Reading a mixed acidic and greasy site: a nanobody against an HTH deoR-type protein

How does one small binder satisfy a surface that asks for opposite things? The target, an HTH deoR-type domain-containing protein, offers a helix studded with glutamates, whose negative charges invite positive or hydrogen-bonding partners. Beside it lie strands with greasy side chains that favor nonpolar company, and a loop carrying an arginine, which repels other positive charges. The binder is a nanobody, a single antibody domain that reaches its target mainly through three loops, CDR1 to CDR3. All structures and effects here are computed predictions, and no experiment has confirmed them.

Target sequence: MLAQERHRLILLELESKRQVTVVELKSLLQVSLDTVRRDLERLEREDKLQRVHGGAITKSEEISTNQAFFKRKLTQNEKKQELAKYAVELVQEYQAVSLNAGTTNIEVAKHLAARFDKLTVITNSLRIADILTSKPGFTVIIPGGYLNHEEFSLYGRSIEEEIMSFNSDLTFISINAISLEKGLTDFRQGEAGVINAMLKSAKQKIVVADSSKFETVSYLNICGLNQIDAVITDSYMDEELQVLYEQQNISIINASRM

Starting nanobody: QVQLAESGGGLVQAGGSLRLSCAASGRTDGFELNGWFRQAPGKERDFVAGINLDSGRAYYADSVKGRFTITRDNYKNTLYLQMDSLKPEDTAVYYCKGALSPPGTVIREPVWGQGTLVTVSS

Predicted structure:
Amino acid sequence: MLAQERHRLILLELESKRQVTVVELKSLLQVSLDTVRRDLERLEREDKLQRVHGGAITKSEEISTNQAFFKRKLTQNEKKQELAKYAVELVQEYQAVSLNAGTTNIEVAKHLAARFDKLTVITNSLRIADILTSKPGFTVIIPGGYLNHEEFSLYGRSIEEEIMSFNSDLTFISINAISLEKGLTDFRQGEAGVINAMLKSAKQKIVVADSSKFETVSYLNICGLNQIDAVITDSYMDEELQVLYEQQNISIINASRM
Amino acid sequence: QVQLAESGGGLVQAGGSLRLSCAASGRTDGFELNGWFRQAPGKERDFVAGINLDSGRAYYADSVKGRFTITRDNYKNTLYLQMDSLKPEDTAVYYCKGALSPPGTVIREPVWGQGTLVTVSS
């Protein structure tokens, strides 16, 4: 099959599905993974799609699409699965846990559902709530508010007030960026109030962030590192950086702690 | 409760050496010594050297790499900082630090020493 024909099929598949994995494309095109990756590199150079780790997504120019969410869901997925295994080790049956919206917390929620029979979960994420419908033993609290269509999440002052009316044993905060200099930062304006409410109402204040989020900065300031107790991350976090975070009194939890 | 005591500070000429010690005493369950910091007059406390609590590997600020060596004796609950080829800019109060893990959590709380003055004359 000629490269032009492969590229056409890739773009048609993206138009219908909005996202594809390299494994799906290997099966569709019957070529090696290396050939698929080269094809995706070429098409990205031609500005016809966006590459993510493990696949590609449509090059959408419209603000109303969920493109940014799906890109983040595919990005660093193996690292998110690894850190989710560590997160569930901190949880005990019958505890109250809050999870804000985010693709990392989707993986945490999946692991909680697989591991426990009885939890109370507070979330503003429609995706997390949907996952937990499979767990009738869980008490799932979904505070009502305004919908962020791009993030599948609820936000607003009423959600923040309702979150503050609970006392959770721990919170897992999904964040876009964390750095020594700027603390927690994000791009989701509606999420900042939810994050701060969850941090204030939890006994243990835990960030879940794959190693790619460290020493990056997004444009919204959320809070300083003094507002959190620990970060759960994957095994690829730089060891020297771990020492620097411990210097700031932030416990780093990864495979070597487990 | 854990108490940290630094010793070995003092006045030394540039190019000289000092060895700092930090002894932990009291209730040391769940406590590990893990770092040295310094504070020059009018400046914030800066990282000098640390031990990754998981791997046991030592890491150093760029300004001290190759001159300073951190070691830990877990049996004696003592942390050391060997400082060689000292420079006037190494003049500071040096603090040791440990991490306390309360029972039932992996979250650590910092414990600081009182500090020991190191003065390096030119």

Residues are numbered sequentially along each chain as shown, not by an antibody scheme. In the starting model, CDR2 lies along the target's acidic helix, around Glu239, Glu240 and Val243. CDR3 reaches the strands, where the binder's Val106 meets the target's Leu90 and Ile253. Each round below changes the current reference, which is at first the starting design.

Tyr59, in the binder's CDR2, hydrogen-bonds to the target's Glu239 and lies against Glu239, Glu240 and Val243. Is lysine in place of Tyr59 something I'd regret ordering, as far as predicted binding goes?

Probably; predicted binding gets worse, and the reference stays as it is. The model finds no placement of this variant it can trust, so there are no new contacts to read. Lysine's positive charge ought to suit the glutamates, so the likely loss is the tyrosine's broad aromatic surface.

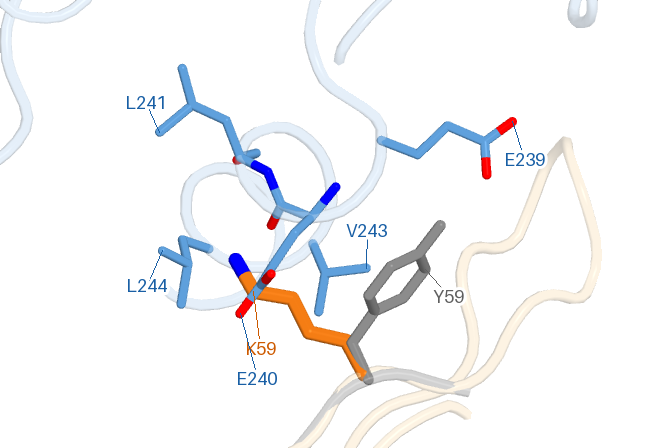
Lysine in place of Tyr59, laid onto the reference's pose, with the old side chain in gray, the new one in orange and target residues including Glu239, Glu240 and Val243 in blue. Each close-up shows one of several predicted models, with close polar atoms joined by dashes; the text counts only contacts that most of the models share.

Gly50, also in CDR2, has no side chain to offer and only grazes the target's Val243. Does the variant with aspartate in place of Gly50 bind the target less well than the reference, by prediction?

Yes, less well, so Gly50 stays. Again the model gives no reliable pose. A plausible reason is charge: aspartate brings a negative side chain to a helix already rich in glutamates.

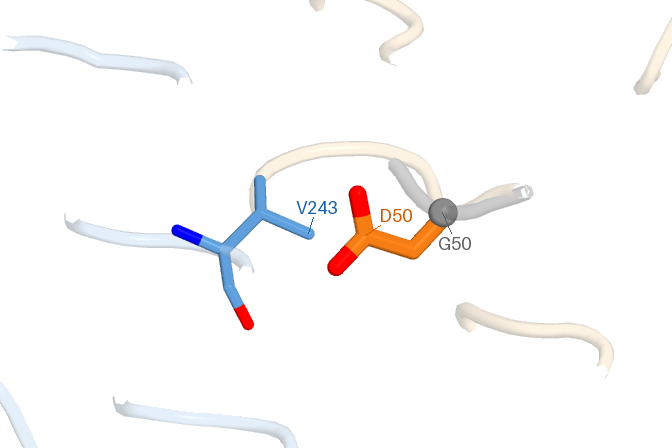
Aspartate in place of Gly50, laid onto the reference's pose, near the target's Val243.

Asn34, in CDR1, makes only marginal contact with the target's Glu246. Does arginine in place of Asn34 reduce the binder's predicted affinity for the target?

No, predicted affinity seems steady, and the mutation is not carried forward. Arg34 still only brushes Glu246, without forming a salt bridge. Elsewhere, the binder's Asp54 gains a hydrogen bond to Gln242 and Lys97 gains hydrogen bonds to Asn249 and the backbone of Gln247, while Phe47 loses its contact with Val243 and Arg108 its contact with Arg257. These gains and losses may roughly cancel.

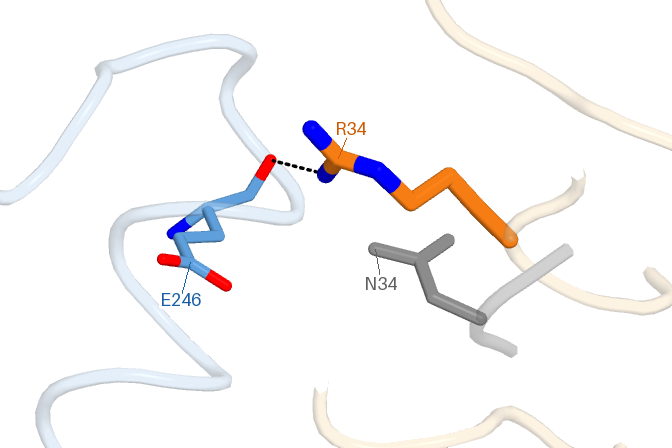
Arginine in place of Asn34, with the target's Glu246.

Glu32, in CDR1, has no steady contact with the target. Does tyrosine in place of Glu32 reduce predicted binding to the target?

No, it increases it, and the variant becomes the reference. Yet Tyr32 has no steady target contact either. The changes are in CDR3: Val106 now also lies against the target's Gln204 and Ile206 and gains a backbone hydrogen bond to Gln204, while Arg108 loses its backbone hydrogen bond to Ser251 and its contact with Arg257. Losing a negative charge may help a binder that faces so many glutamates, but the contacts do not show this directly.

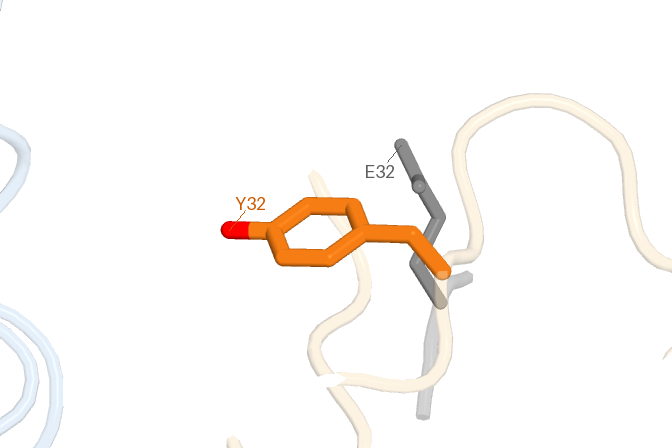
Tyrosine in place of Glu32, with no target residue close enough to be drawn.

Asn52, in CDR2, hydrogen-bonds to the target's Gln242 and to the backbone of Glu239, and it touches Val243. Predict the consequence of tyrosine in place of Asn52 for target engagement.

Probably much weaker engagement; the reference keeps Asn52. The model no longer settles on a dependable pose. Tyrosine is far larger than asparagine, so crowding against the helix is the likeliest problem.

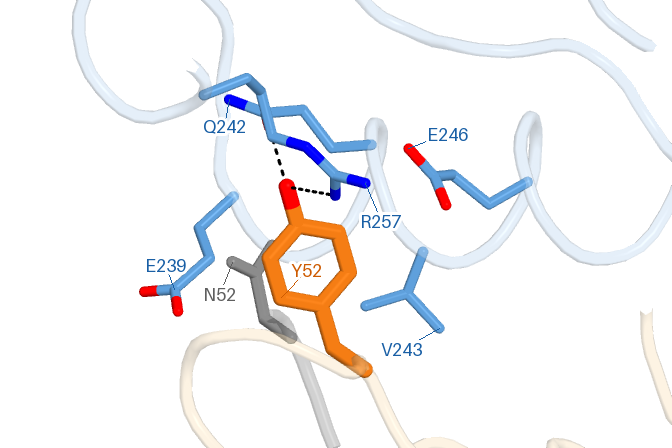
Tyrosine in place of Asn52, with target residues including Glu239, Gln242 and Val243.

Arg108, in CDR3, forms a salt bridge with the target's Glu246 and both hydrogen-bonds to and touches Ser251, but its positive charge also sits near that of Arg257. State whether asparagine in place of Arg108 is favorable or unfavorable for predicted binding.

Neither; it looks neutral, and Arg108 remains. Asn108 keeps the hydrogen bond to Ser251 but has no salt bridge. Relief from the repulsion with Arg257 may offset that loss.

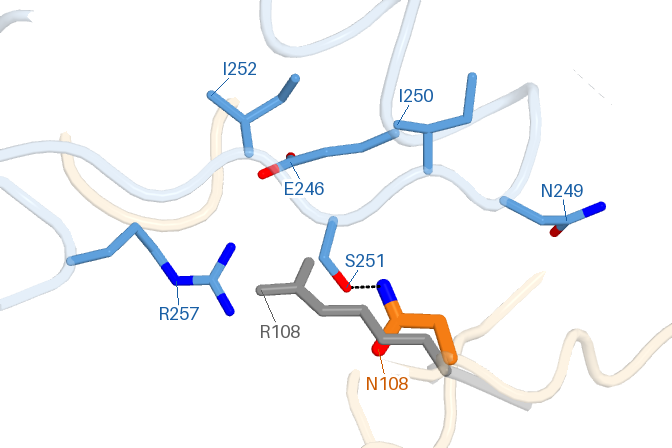
Asparagine in place of Arg108, with target residues including Glu246, Ser251 and Arg257.

Val106, in CDR3, is the binder's greasy anchor. It nestles among the target's Leu90, Gln204, Ile206, Ala230 and Ile253, and its backbone hydrogen-bonds to Gln204 and Ser251. Is isoleucine in place of Val106 a mutation I'd regret ordering, going by the predictions?

Probably; predicted binding gets worse, and valine stays. There is no trustworthy pose to explain why. Isoleucine is at least as greasy as valine, so lost hydrophobicity is unlikely to be the cause.

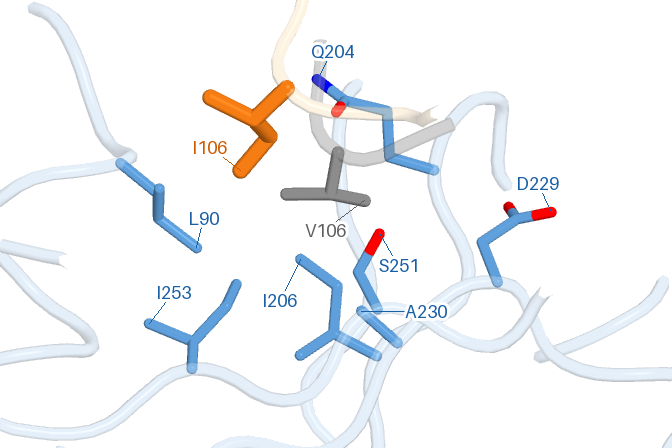
Isoleucine in place of Val106, laid onto the reference's pose, with target residues including Leu90, Ile206, Ala230 and Ile253.

Pro110, towards the end of CDR3, rests against the target's Asn249. Is the variant with tyrosine in place of Pro110 predicted to bind the target less well than the reference?

No, just as well, so the reference does not change. Tyr110 keeps the contact with Asn249 and adds both contact and a hydrogen bond with Glu246. Nearby, Val106 gives up Leu90 and its backbone hydrogen bond to Gln204 for Met258 and a backbone hydrogen bond to Arg257; Thr105 loses its hydrogen bond to Gln204, and Ile107 gains contact with Ile206. The local gain is probably offset by this disturbance around the anchor.

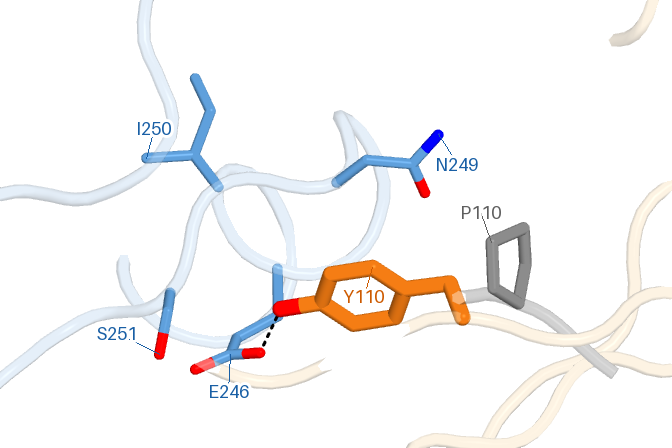
Tyrosine in place of Pro110, with target residues including Glu246 and Asn249.

Leu53, in CDR2, lies against the target's Arg257. Does isoleucine in place of Leu53 reduce the binder's predicted affinity?

No, it seems steady, and leucine is kept. Ile53 loses Arg257 and merely skims Glu246. The contact with Arg257 probably contributes little, at least in this reference.

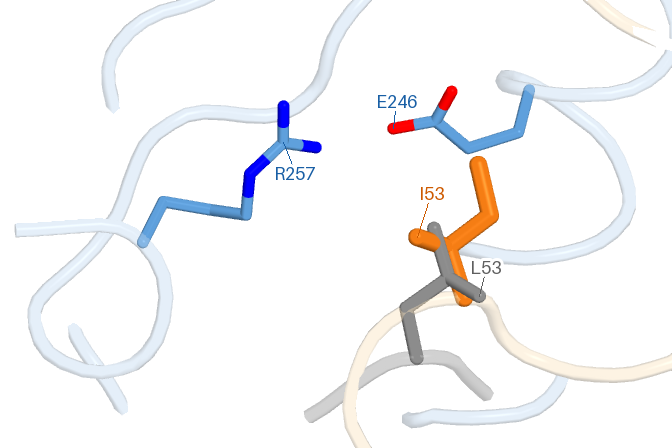
Isoleucine in place of Leu53, with the target's Glu246 and Arg257.

Back to Arg108, which still has its salt bridge with the target's Glu246, its ties to Ser251 and its uneasy closeness to Arg257. Does glycine in place of Arg108 reduce predicted binding to the target?

Yes, it reduces it by a large margin, and Arg108 stays. No credible pose remains. Asparagine, which preserved the hydrogen bond to Ser251, was tolerated here; glycine has no side chain with which to make any contact, which is the likely difference.

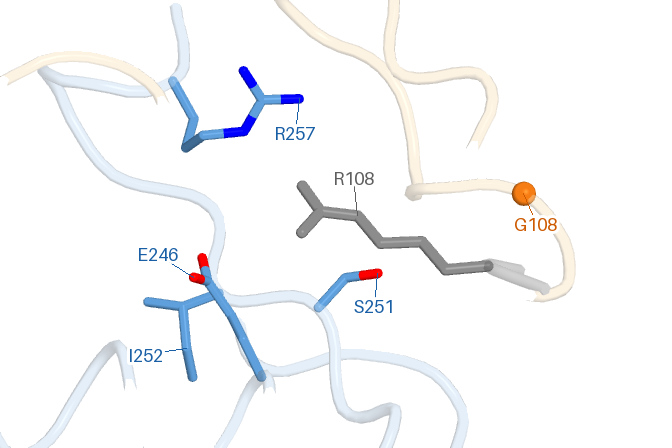
Glycine in place of Arg108, with target residues including Glu246, Ser251 and Arg257.

Ser55, in CDR2, hydrogen-bonds to the target's Glu239. Predict the consequence of asparagine in place of Ser55 for target engagement.

Probably no change in engagement, so serine remains. Asn55 loses the hydrogen bond and is left with a glancing contact to Glu239. Around it, Asp54 comes close to the like charge of Glu246, and Thr105 exchanges its hydrogen bond to Gln204 for simple contact. The serine's hydrogen bond is apparently dispensable.

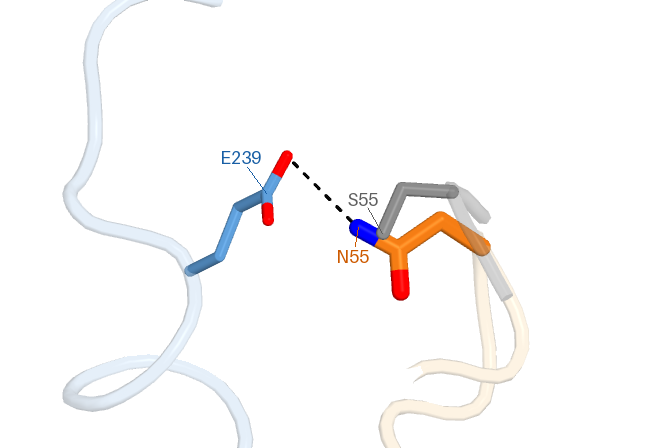
Asparagine in place of Ser55, with the target's Glu239.

Val106 again, still seated among Leu90, Gln204, Ile206, Ala230 and Ile253 of the target. State whether glutamine in place of Val106 is favorable or unfavorable for predicted binding.

Neither; it looks neutral, and the reference keeps valine. Gln106 touches only Ile253. Its neighbors shift: Ile107 trades Asp229 for Ile206, Thr105 loses its hydrogen bond to Gln204, and Arg108 swaps its side-chain hydrogen bond to Ser251 for one to the backbone of Ile252, while its own backbone bonds to Ser251. These new contacts may compensate for the weakened anchor.

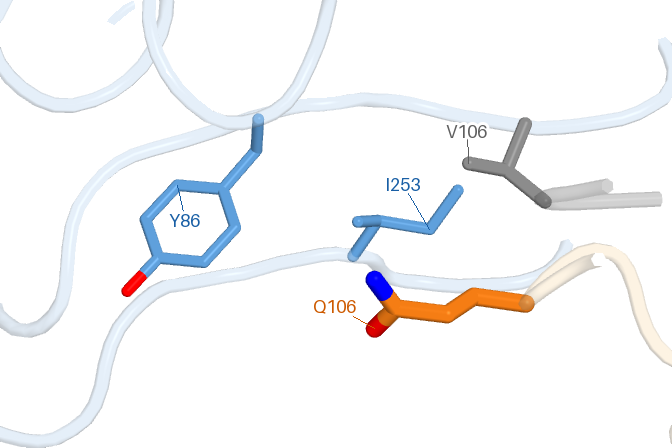
Glutamine in place of Val106, with the reference binder laid onto the new pose and the target's Tyr86 and Ile253 drawn.

Ser55 once more, with its hydrogen bond to the target's Glu239. Is lysine in place of Ser55 something I'd regret ordering, if the predictions hold?

Not really; predicted binding is unchanged, and serine stays. Lys55 does form a salt bridge with Glu239 and lies against it. Tyr59 gains contact with Leu244, and Lys97 a hydrogen bond to the backbone of Gln247. However, hydrogen bonds disappear from Asn52 to the backbone of Glu239, from Asp54 to Ser256 and from Tyr59 to Glu239. The salt bridge is probably paid for by those losses.

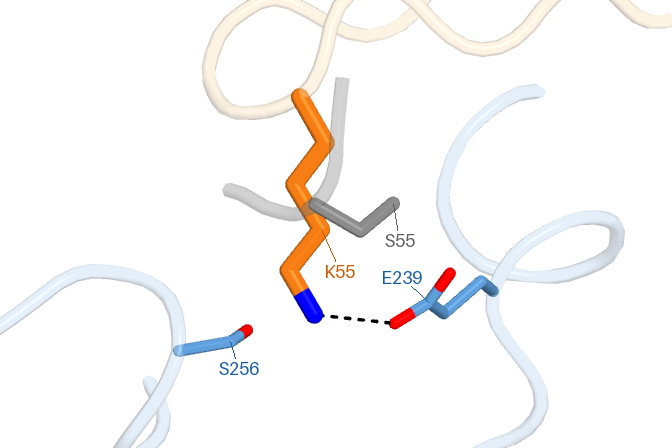
Lysine in place of Ser55, with the target's Glu239 and Ser256.

Val106 a third time, in the same greasy setting. Does the variant with threonine in place of Val106 bind the target less well than the reference, by prediction?

Yes, far less well, and valine stays. The model offers no pose worth interpreting. Threonine is close to valine in shape but carries a polar hydroxyl, a poor match for greasy surroundings. That is only a partial explanation, since glutamine, also polar, was tolerated with rearranged contacts.

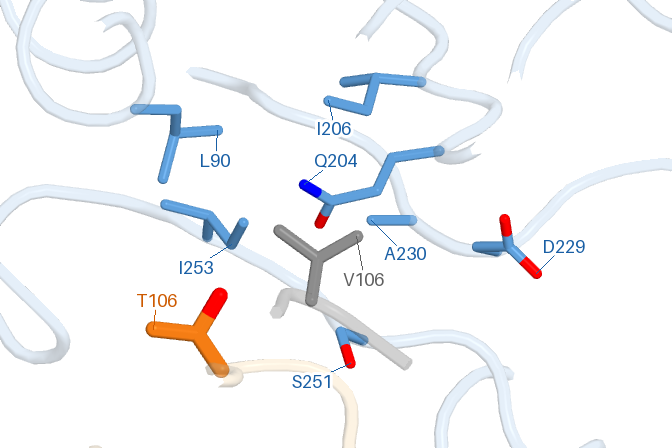
Threonine in place of Val106, laid onto the reference's pose, with target residues including Leu90, Ile206, Ala230 and Ile253.

Arg57, in CDR2, forms a salt bridge with the target's Glu239. Does tyrosine in place of Arg57 reduce the binder's predicted affinity for the target?

No, predicted affinity seems to increase, and the variant becomes the reference. Tyr57 lies against both Glu239 and Glu240, and Tyr59 gains contact with Leu244. The same hydrogen bonds vanish as with lysine at position 55: Asn52 to the backbone of Glu239, Asp54 to Ser256 and Tyr59 to Glu239. A broad aromatic face along the helix may be worth more here than one salt bridge.

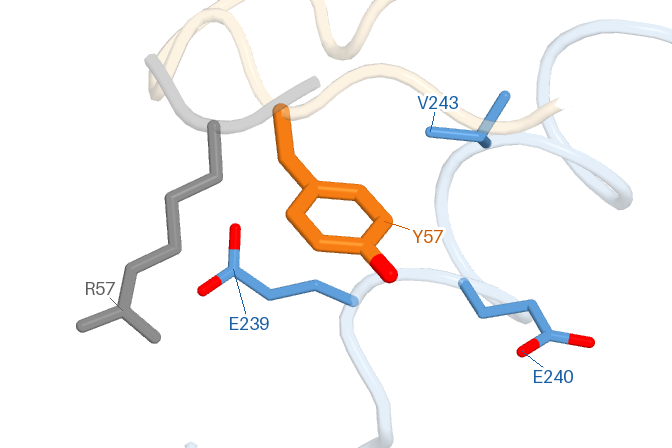
Tyrosine in place of Arg57, with the target's Glu239, Glu240 and Val243.

Arg108 returns, now touching the target's Asn249 as well as Ser251, still hydrogen-bonded to Ser251, still paired with Glu246 and still near Arg257. Does leucine in place of Arg108 reduce predicted binding to the target?

No, it increases it, and leucine is carried forward. Leu108 lies against Asn249, Ile250 and Ser251, and the backbone of Leu53 gains a hydrogen bond to Glu246. Leucine gives up the salt bridge, but it can share greasy contact with Ile250 and no longer places a positive charge near Arg257, which may explain the gain.

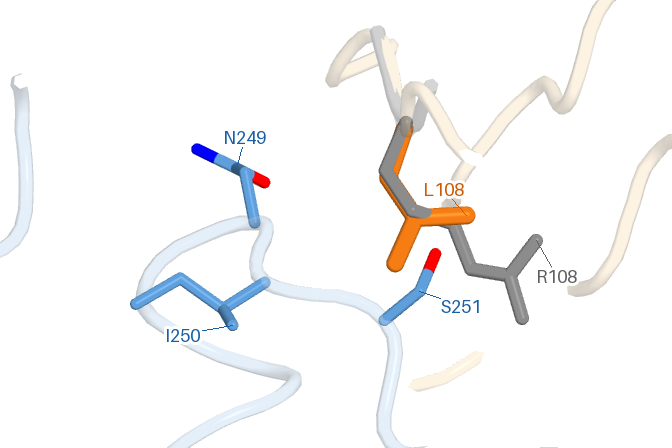
Leucine in place of Arg108, with the reference binder laid onto the new pose and the target's Asn249, Ile250 and Ser251 drawn.

Asn52, in the current reference, keeps its hydrogen bond to the target's Gln242. Predict the consequence of serine in place of Asn52 for target engagement.

Probably stronger engagement, and serine joins the reference. Ser52 itself only skims Val243 and Glu246. Its neighbor Asp54 now hydrogen-bonds to Gln242 and Ser256. The smaller side chain may leave room for Asp54 to take over the polar work.

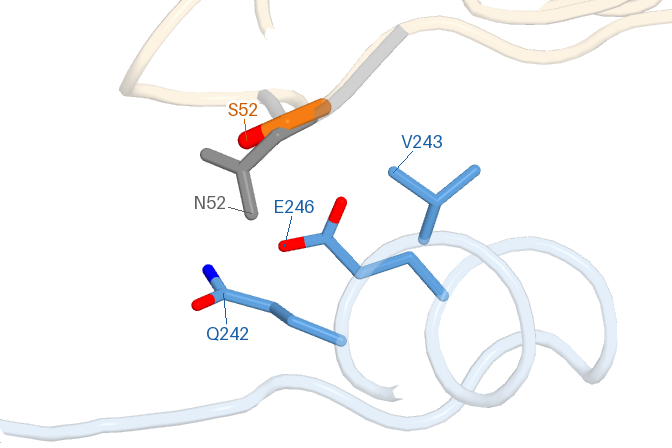
Serine in place of Asn52, with the target's Gln242, Val243 and Glu246.

This last reference is the best design overall. It carries tyrosine in place of Glu32, tyrosine in place of Arg57, leucine in place of Arg108 and serine in place of Asn52, and it is predicted to bind far better than the starting nanobody, with an interface the model places confidently.

Final nanobody: QVQLAESGGGLVQAGGSLRLSCAASGRTDGFYLNGWFRQAPGKERDFVAGISLDSGYAYYADSVKGRFTITRDNYKNTLYLQMDSLKPEDTAVYYCKGALSPPGTVILEPVWGQGTLVTVSS

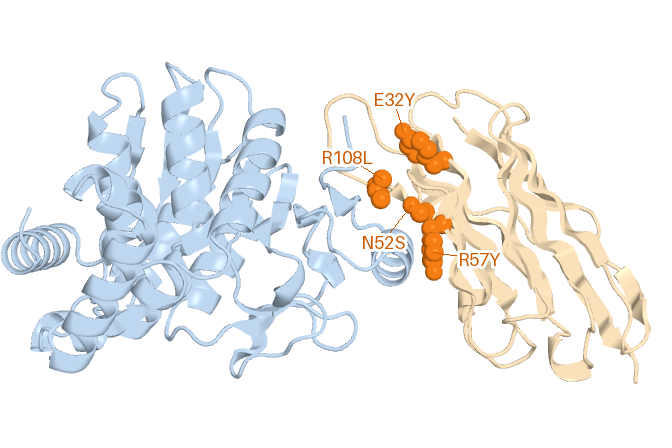
The whole final complex, with the target in pale blue, the binder in pale orange and the side chains that differ from the start as orange spheres.

What, then, does this target want from a binder? Along the acidic helix, the predictions favor aromatic breadth over added charge. Tyrosines at binder positions 57 and 59 lie against the target's Glu239 and Glu240, and Tyr59 also reaches Val243 and Leu244. Lysine fails at position 59, and the salt bridge that lysine gains at position 55 brings no predicted benefit. Position 52 favors a small side chain: serine does better than asparagine, and tyrosine does far worse. Position 50 is best left as glycine, at least rather than aspartate.

At the strands, valine at position 106 is the safest anchor among Leu90, Ile206, Ala230 and Ile253. Isoleucine and threonine both lower predicted binding, and glutamine only holds level, so even modest changes there are risky. Next door, position 108 needs a side chain that makes contact. Leucine is favored beside Ile250, asparagine is tolerated, and glycine is to be avoided.

Other positions are more forgiving. The substitutions tried at 34, 53, 55 and 110 leave predicted binding about where it was, even when they add a contact. Position 32 favors tyrosine over glutamate, though no direct contact explains why. The predictions therefore favor broad, well-fitted contact over extra charges, and they advise against new negative charge beside the glutamates, bulk at position 52 and any casual change to Val106.